Designing a nanobody against a Ralstonia zinc-finger domain protein

Our target is a transcription factor zinc-finger domain-containing protein from Ralstonia syzygii subsp. celebesensis.

Target sequence: MDLGLDDQSIELACPKCAHKFNETIGRLKNNPDITCGGCGATIHISADELRKTLEEVERSLEELRRQLRNFSL

Starting nanobody, numbered sequentially along its chain: QVQLQESGGGLVQAGGSLRLSCAASGTTDSILTTGWYRQAPGKERELVASIVNFIILGYADSVKGRFTISRDNAKNTVYLQMNSLKPEDTAVYYCAVRLRTGSPSSRDYAYWGQGTQVTVSS

A model of the two together, with the target as the first chain:
């Protein structure tokens, strides 16, 4: 899937150490192994799982924008 | 069927920390989307934090910088770490989830927990 936003940065939370870090969508698409900058753990995600996740993010952000007054990214 | 269990609530003094957990059981499906909500007496329920898989969508302005949402894929569990707690954080906290096969077509989540009380004394 091409979202047309490959340079878009998103915030991730490491499931091992909860370290927060940013990745671009393009890098995630090209490298299914995500390395945590805090603990060095490698997080593997399949291309199908990534596509489903990004689709859900788009839908969720669209819904949040409609109802947001006091919620920020 | 699918059950959500919140845990980790309790009574703490202002400035303290709590970690809430939301675990899904009764399904082989995995959590895709989680929102943590809270409701104080006499107030409407508000979204506090949300995560899709490993991607943090955001936080309510009132908790940003103090609360962190995260997920453990292996345990089908989502967490809310609450630091620097204030009396105004006092509320019943609920988790709501959409599963990987569920439909995200509305603002309503498919499954809700029963809630866990967080009380912050001054």
């Amino acid at each position: 899937m091409d979202l047309g936003l490959d340079d878009q940065s998103i915030e991730l939370a490491c499931p091992k150490c909860a370290h927060k870090f940013n990745e671009t969508i393009g890098r995630l698409k090209n490298n299914p192994d995500i390395t945590c900058g805090g603990c060095g753990a490698t997080i593997h995600i399949s291309a199908d799982e990534l596509r489903k996740t990004l689709e859900e993010v788009e839908r969720s952000l669209e819904e949040l924008r409609r109802q947001l007054r006091n919620f920020s990214l | 069927q699918v059950q959500l269990q919140e845990s980790g609530g309790g009574l703490v003094q202002a400035g303290g920390s709590l970690r809430l957990s939301c675990a899904a059981s009764g399904t082989t499906d995995s959590i895709l989307t989680t929102g943590w909500y809270r409701q104080a007496p006499g107030k409407e329920r508000e979204l506090v934090a949300s995560i899709v898989n490993f991607i943090i969508l955001g936080y309510a302005d009132s908790v940003k910088g103090r609360f962190t949402i995260s997920r453990d894929n292996a345990k089908n569990t989502v967490y809310l770490q609450m630091n620097s707690l204030k009396p105004e954080d006092t509320a019943v906290y609920y988790c709501a989830v959409r599963l990987r096969t569920g439909s995200p077509s509305s603002r309503d989540y498919a499954y809700w927990g029963q809630g866990t009380q967080v009380t912050v004394s001054s």

Every structure and binding effect here comes from computation rather than measurement.

Round one pairs T28I in CDR1 with I56V in CDR2, and together they are predicted to help binding. Binder position 28 makes no steady contact either way. The smaller Val56 keeps its backbone hydrogen bond and packing with target Glu11 but lets go of the target's Ala13 and Lys20, while binder Arg100 gains a salt bridge to target Glu56. We cannot divide the credit, and both mutations enter our best design so far, the incumbent.

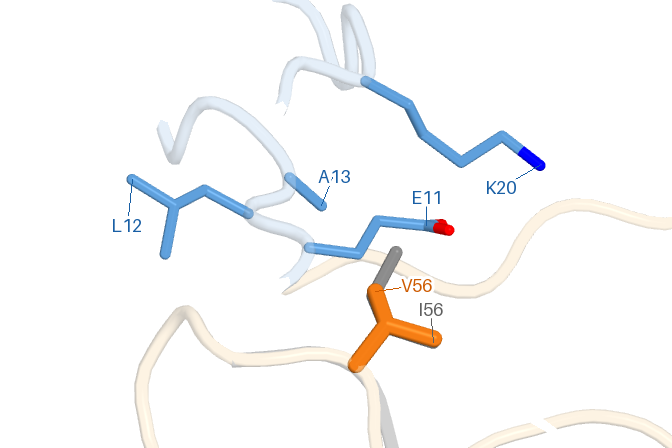
I56V beside target Glu11, Leu12, Ala13 and Lys20, with the old side chain gray, the new one orange and target residues blue. The close-ups each come from a single predicted structure, whose polar contacts are dashed; the description keeps to bonds found in a majority of the models.

Round two tries F54V in CDR2, and this binder is predicted to engage the target more tightly than the incumbent. Phe54 lies against target Leu12 and Ile45, with a backbone hydrogen bond to Ala13. Valine trades these for packing on the target's Ile43 and Ile45, and binder Val56 now reaches target Leu12. A compact hydrophobic group seems to fit this patch better than a ring. We keep it.

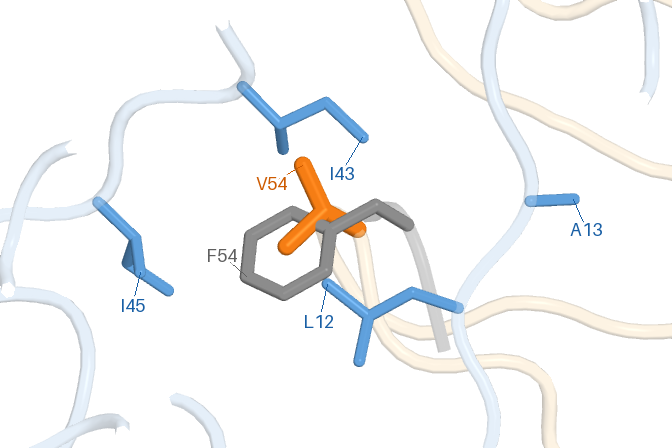
F54V with target Leu12, Ala13, Ile43 and Ile45.

Round three makes V52S, also in CDR2, and the estimated affinity falls far below the incumbent's. Val52 rests on Thr53, Glu56 and Val57 of the target's helix, which serine at most grazes. A small polar group probably leaves this surface poorly covered.

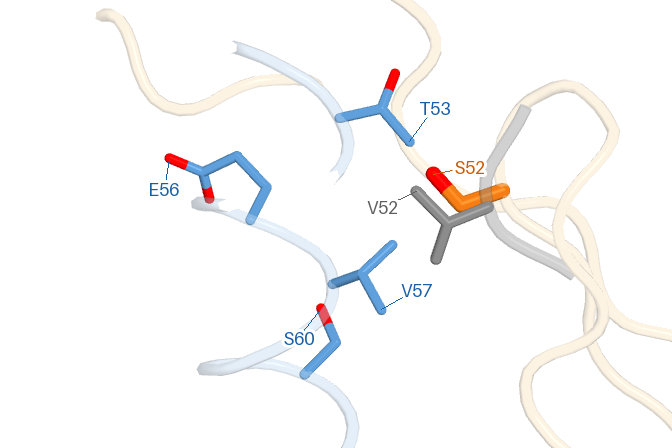
V52S with target Thr53, Glu56, Val57 and Ser60.

Once round four introduces L32F in CDR1, the modelled interaction stays about the same. Leucine packs against target Glu56, and phenylalanine against target Lys52 instead. One contact apparently substitutes for the other, and the incumbent stands.

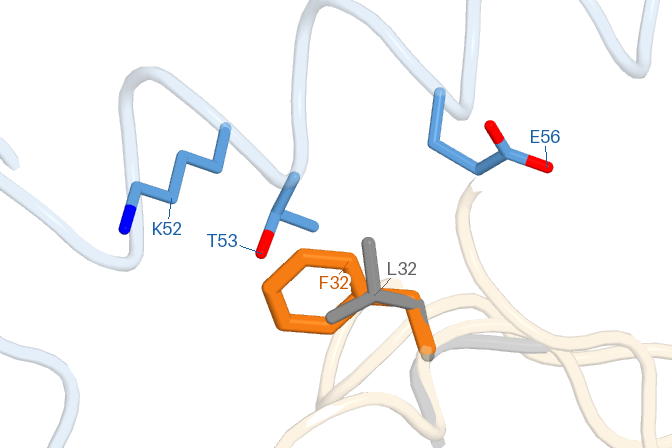
L32F with target Lys52, Thr53 and Glu56.

Round five combines V52I with R98S in CDR3, and the prediction flags a large affinity loss. Ile52 touches the same target residues as valine. Ser98, though, gives up arginine's salt bridges to target Glu56 and Glu63 and its hydrogen bond to Ser60. Losing that charge pairing is the likelier cause, although the arginine also sits near the target's like-charged Arg59, and neither mutation is tested alone.

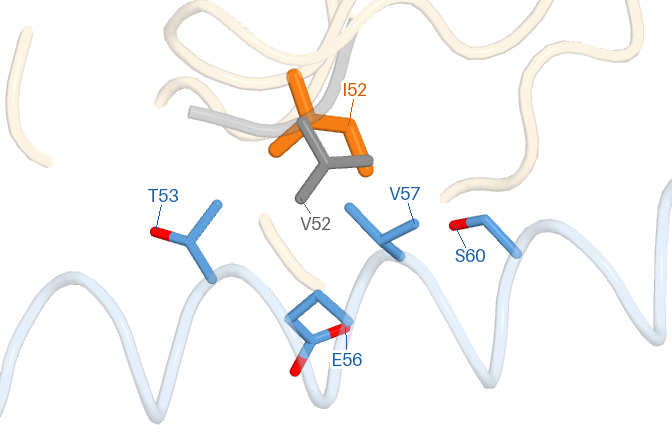
V52I with target Thr53, Glu56, Val57 and Ser60.

With G58E in CDR2 and T101S in CDR3, in round six, the complex is expected to form far less readily. Binder position 101 has no steady contact before or after. Gly58 only brushes target Phe71, Ser72 and Leu73, whereas glutamate presses on target Leu61. The pose shifts, and binder Ile55 leaves the target's helix. A charged group may be unwelcome in such hydrophobic surroundings.

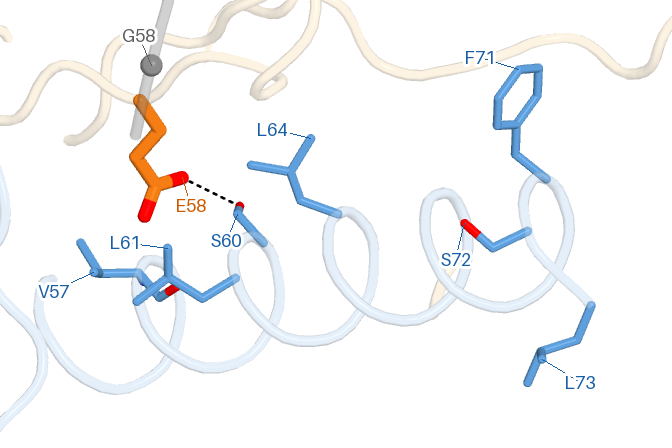
G58E with target Val57, Ser60, Leu61, Leu64, Phe71, Ser72 and Leu73.

Round seven joins L32F to Y59G in CDR2, which seems, in the model, to hurt binding badly. Phe32 now just skims target Glu56. Tyr59 packs on target Lys20 and forms a backbone hydrogen bond with target Ser72; glycine does neither, perhaps because it also loosens the backbone. Since L32F alone made little difference, suspicion falls on the missing tyrosine.

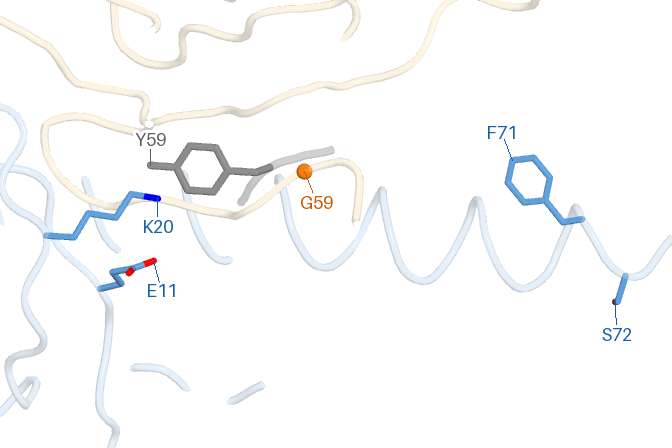
Y59G with target Glu11, Lys20, Phe71 and Ser72.

The binder bearing V56I and G58L, in round eight, is predicted to hold the target less tightly than the incumbent. It adopts a different pose, with both new side chains against target Ile10 and Val57, and position 56 loses its backbone bond to target Glu11. Isoleucine made that bond in the starting design, so added bulk at binder position 58 is the more plausible disturbance.

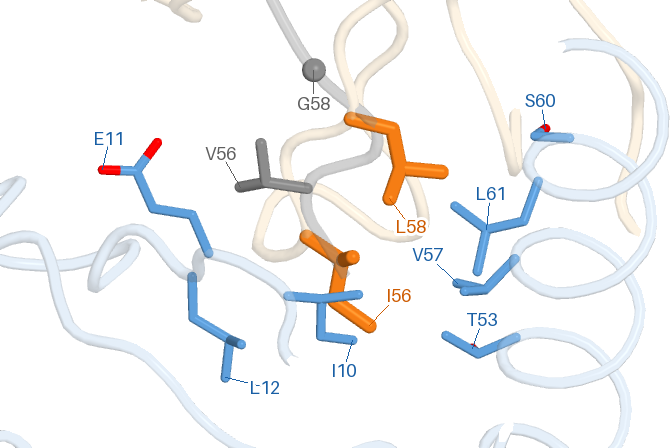
V56I and G58L with target Ile10, Glu11, Leu12, Thr53, Val57, Ser60 and Leu61.

Round nine brings Y59V with R98M, and the affinity estimate is far lower than the incumbent's. No reliable pose emerges, so we cannot read new contacts. Valine lacks the ring that meets target Lys20, and methionine lacks the charge that pairs with target Glu56 and Glu63. Either loss could matter.

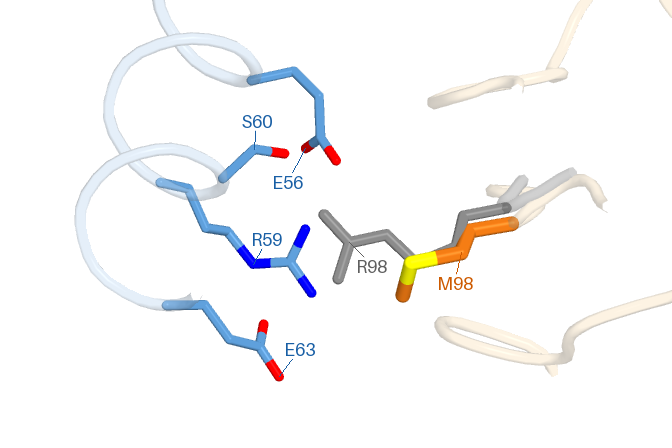
R98M, laid onto the earlier design's pose, with target Glu56, Arg59, Ser60 and Glu63.

When round ten introduces T33N in CDR1 and V56N, the computed interaction is essentially unchanged. Asn33 loses threonine's hydrogen bond to target Glu56. Asn56 leaves target Leu12, but keeps the backbone bond to Glu11 and adds a further hydrogen bond there. Gains and losses may cancel, and we stay with the incumbent.

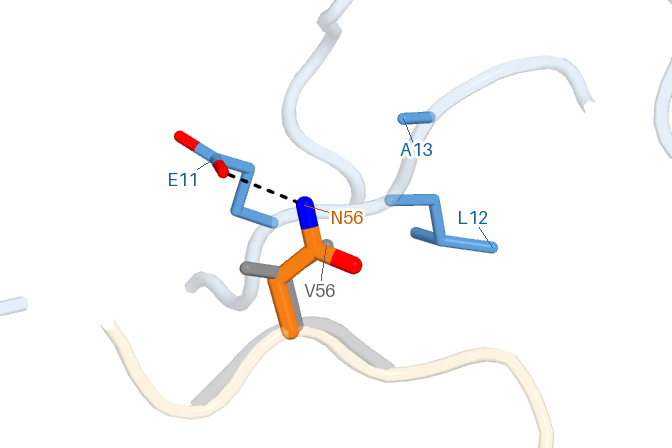
V56N with target Glu11, Leu12 and Ala13.

Round eleven couples T33A with P104Y in CDR3, and the prediction flags an affinity gain. Ala33 gives up the hydrogen bond to target Glu56. Pro104 has no steady contact, but tyrosine lies along the target's helix, packing on Glu63 and Leu64, hydrogen bonding to Ser60, and making a backbone hydrogen bond to Gln67. A ring with a polar tip suits this mixed surface and probably explains the gain, though it is not tested alone. Both mutations are carried forward.

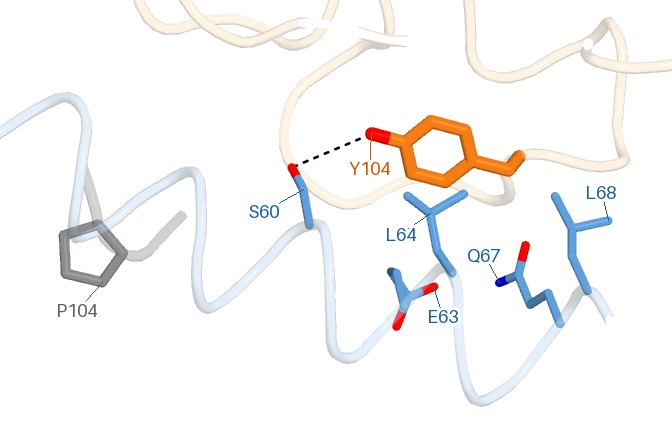
P104Y, with the old binder laid onto the new pose, beside target Ser60, Glu63, Leu64, Gln67 and Leu68.

With V54L, in round twelve, the complex is expected to form much less readily. Leucine abandons target Ile43 and Ile45 for Pro15, while binder Val56 loses target Leu12 and binder Tyr59 loses target Lys20. Hydrophobicity alone seems insufficient here; valine's short, branched shape appears to matter.

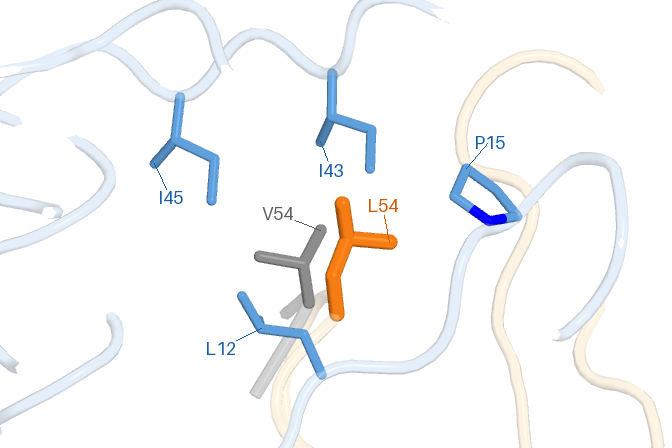
V54L with target Leu12, Pro15, Ile43 and Ile45.

Round thirteen tests S50V in CDR2, which looks very damaging to predicted binding. Ser50 sits against target Phe71, and with valine there is no trustworthy pose. We might expect a greasier residue to suit that ring, but perhaps there is no room for one.

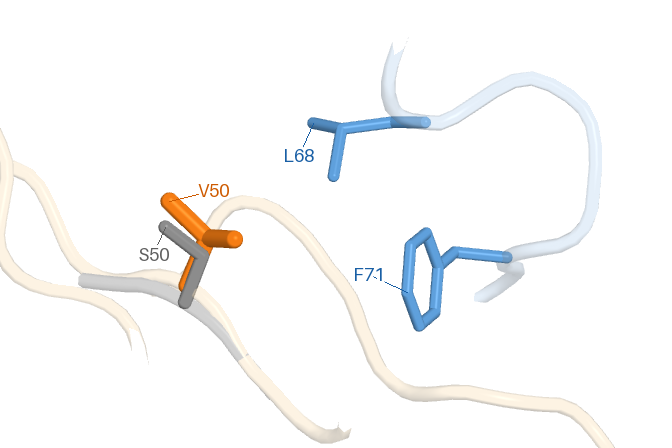
S50V with target Leu68 and Phe71.

In round fourteen, the binder carrying S103R in CDR3 is predicted to grip less tightly than the incumbent. Serine hydrogen bonds to target Gln67, while arginine finds no steady partner. The short hydroxyl group presumably matches that distance better than a long, flexible chain.

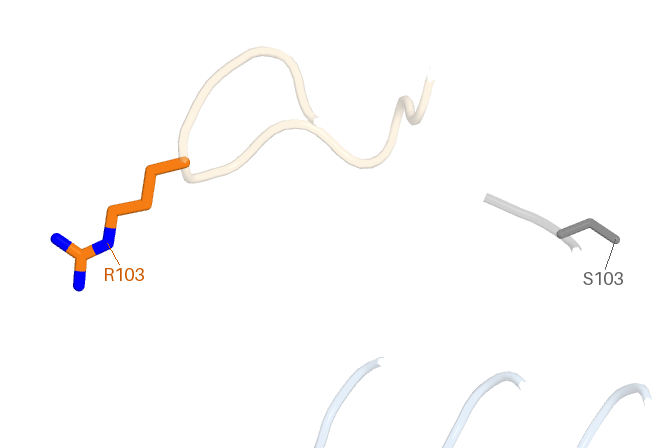
S103R, with the old binder laid onto the new pose and no target residue close enough to draw.

Round fifteen pairs V54Y with G58V, and the estimated affinity is far beneath the incumbent's. The binder settles into another pose. Tyr54 leaves target Ile43 and Ile45 and scarcely meets Ala13, while Val58 only grazes the target's helix. Both mutations add bulk where small residues have fared best, so either could be responsible.

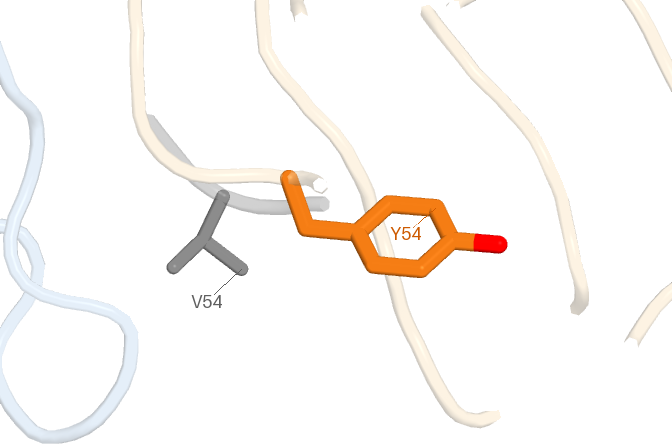
V54Y, with the old binder laid onto the new pose and no target residue close enough to draw.

Once S50W is introduced in round sixteen, the modelled interaction weakens sharply. Tryptophan loses serine's contact with target Phe71 and gains no steady replacement. The pose shifts, and binder Val52 comes off target Glu56. Together with the valine result, this suggests a cramped site.

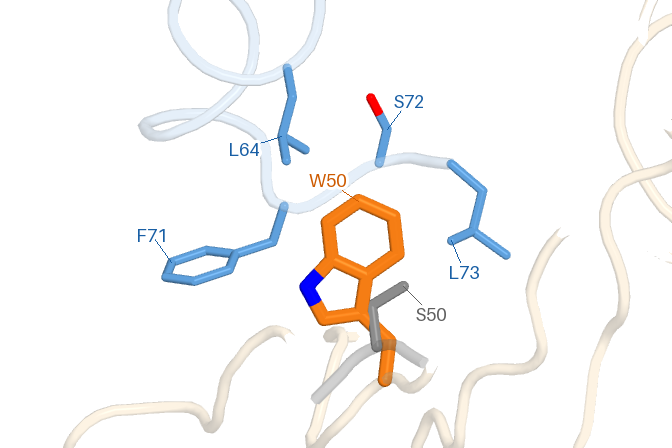
S50W with target Leu64, Phe71, Ser72 and Leu73.

Round seventeen combines V56T with Y59A, and the prediction flags a large affinity loss. No dependable pose is found. Threonine puts a hydroxyl where valine packs on target Glu11, Leu12 and Leu73, and alanine removes the ring from target Lys20. Since polar asparagine was tolerated at binder position 56, albeit with another mutation, the tyrosine's loss is the stronger suspect.

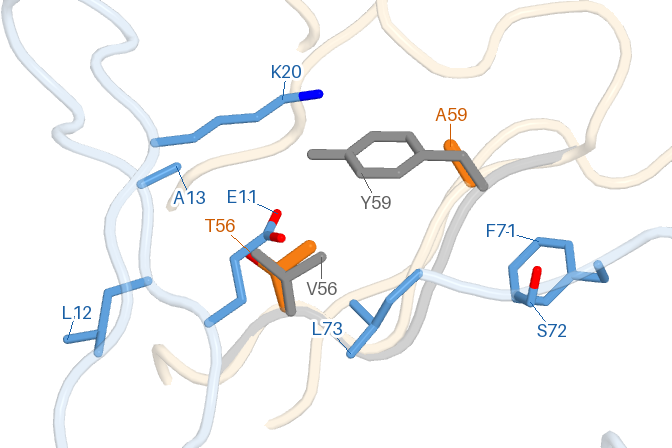
V56T and Y59A, laid onto the earlier design's pose, with target Glu11, Leu12, Ala13, Lys20, Phe71, Ser72 and Leu73.

The best design overall is therefore the one from round eleven, carrying T28I, T33A, F54V, I56V and P104Y. It has a confidently modelled interface and is predicted to bind far better than the start.

Final sequence: QVQLQESGGGLVQAGGSLRLSCAASGTIDSILATGWYRQAPGKERELVASIVNVIVLGYADSVKGRFTISRDNAKNTVYLQMNSLKPEDTAVYYCAVRLRTGSYSSRDYAYWGQGTQVTVSS

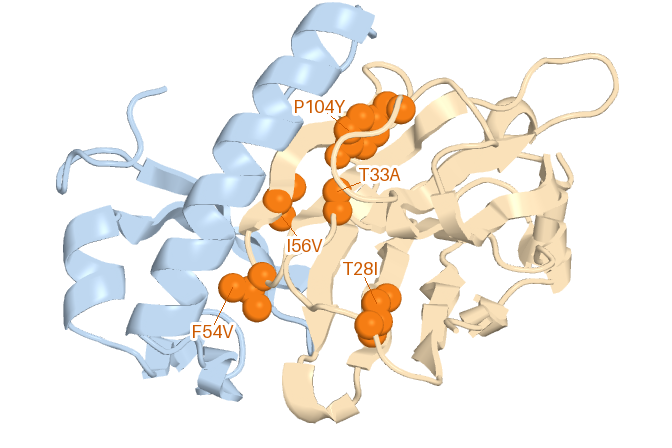
The final complex, with the target pale blue, the binder pale orange and side chains that differ from the start as orange spheres.

So what does this target want? The predictions favor a CDR2 of closely fitting hydrophobic residues: Val52 on the target's helix, Val54 on target Ile43 and Ile45, and the unmutated Ile55 and Leu57 around target Val57. They favor backbone hydrogen bonds from binder positions 56 and 59 to target Glu11 and Ser72, with valine at 56 and tyrosine at 59. In CDR3, they favor positive Arg98 facing target Glu56, short polar Ser103 at target Gln67, and aromatic Tyr104 along the helix. Binder positions 32 and 33 appear more forgiving.

The predictions argue against serine at binder position 52, larger residues at 54, and enlarging Ser50. From paired mutations only, they also warn against filling in Gly58 or removing Tyr59 or Arg98.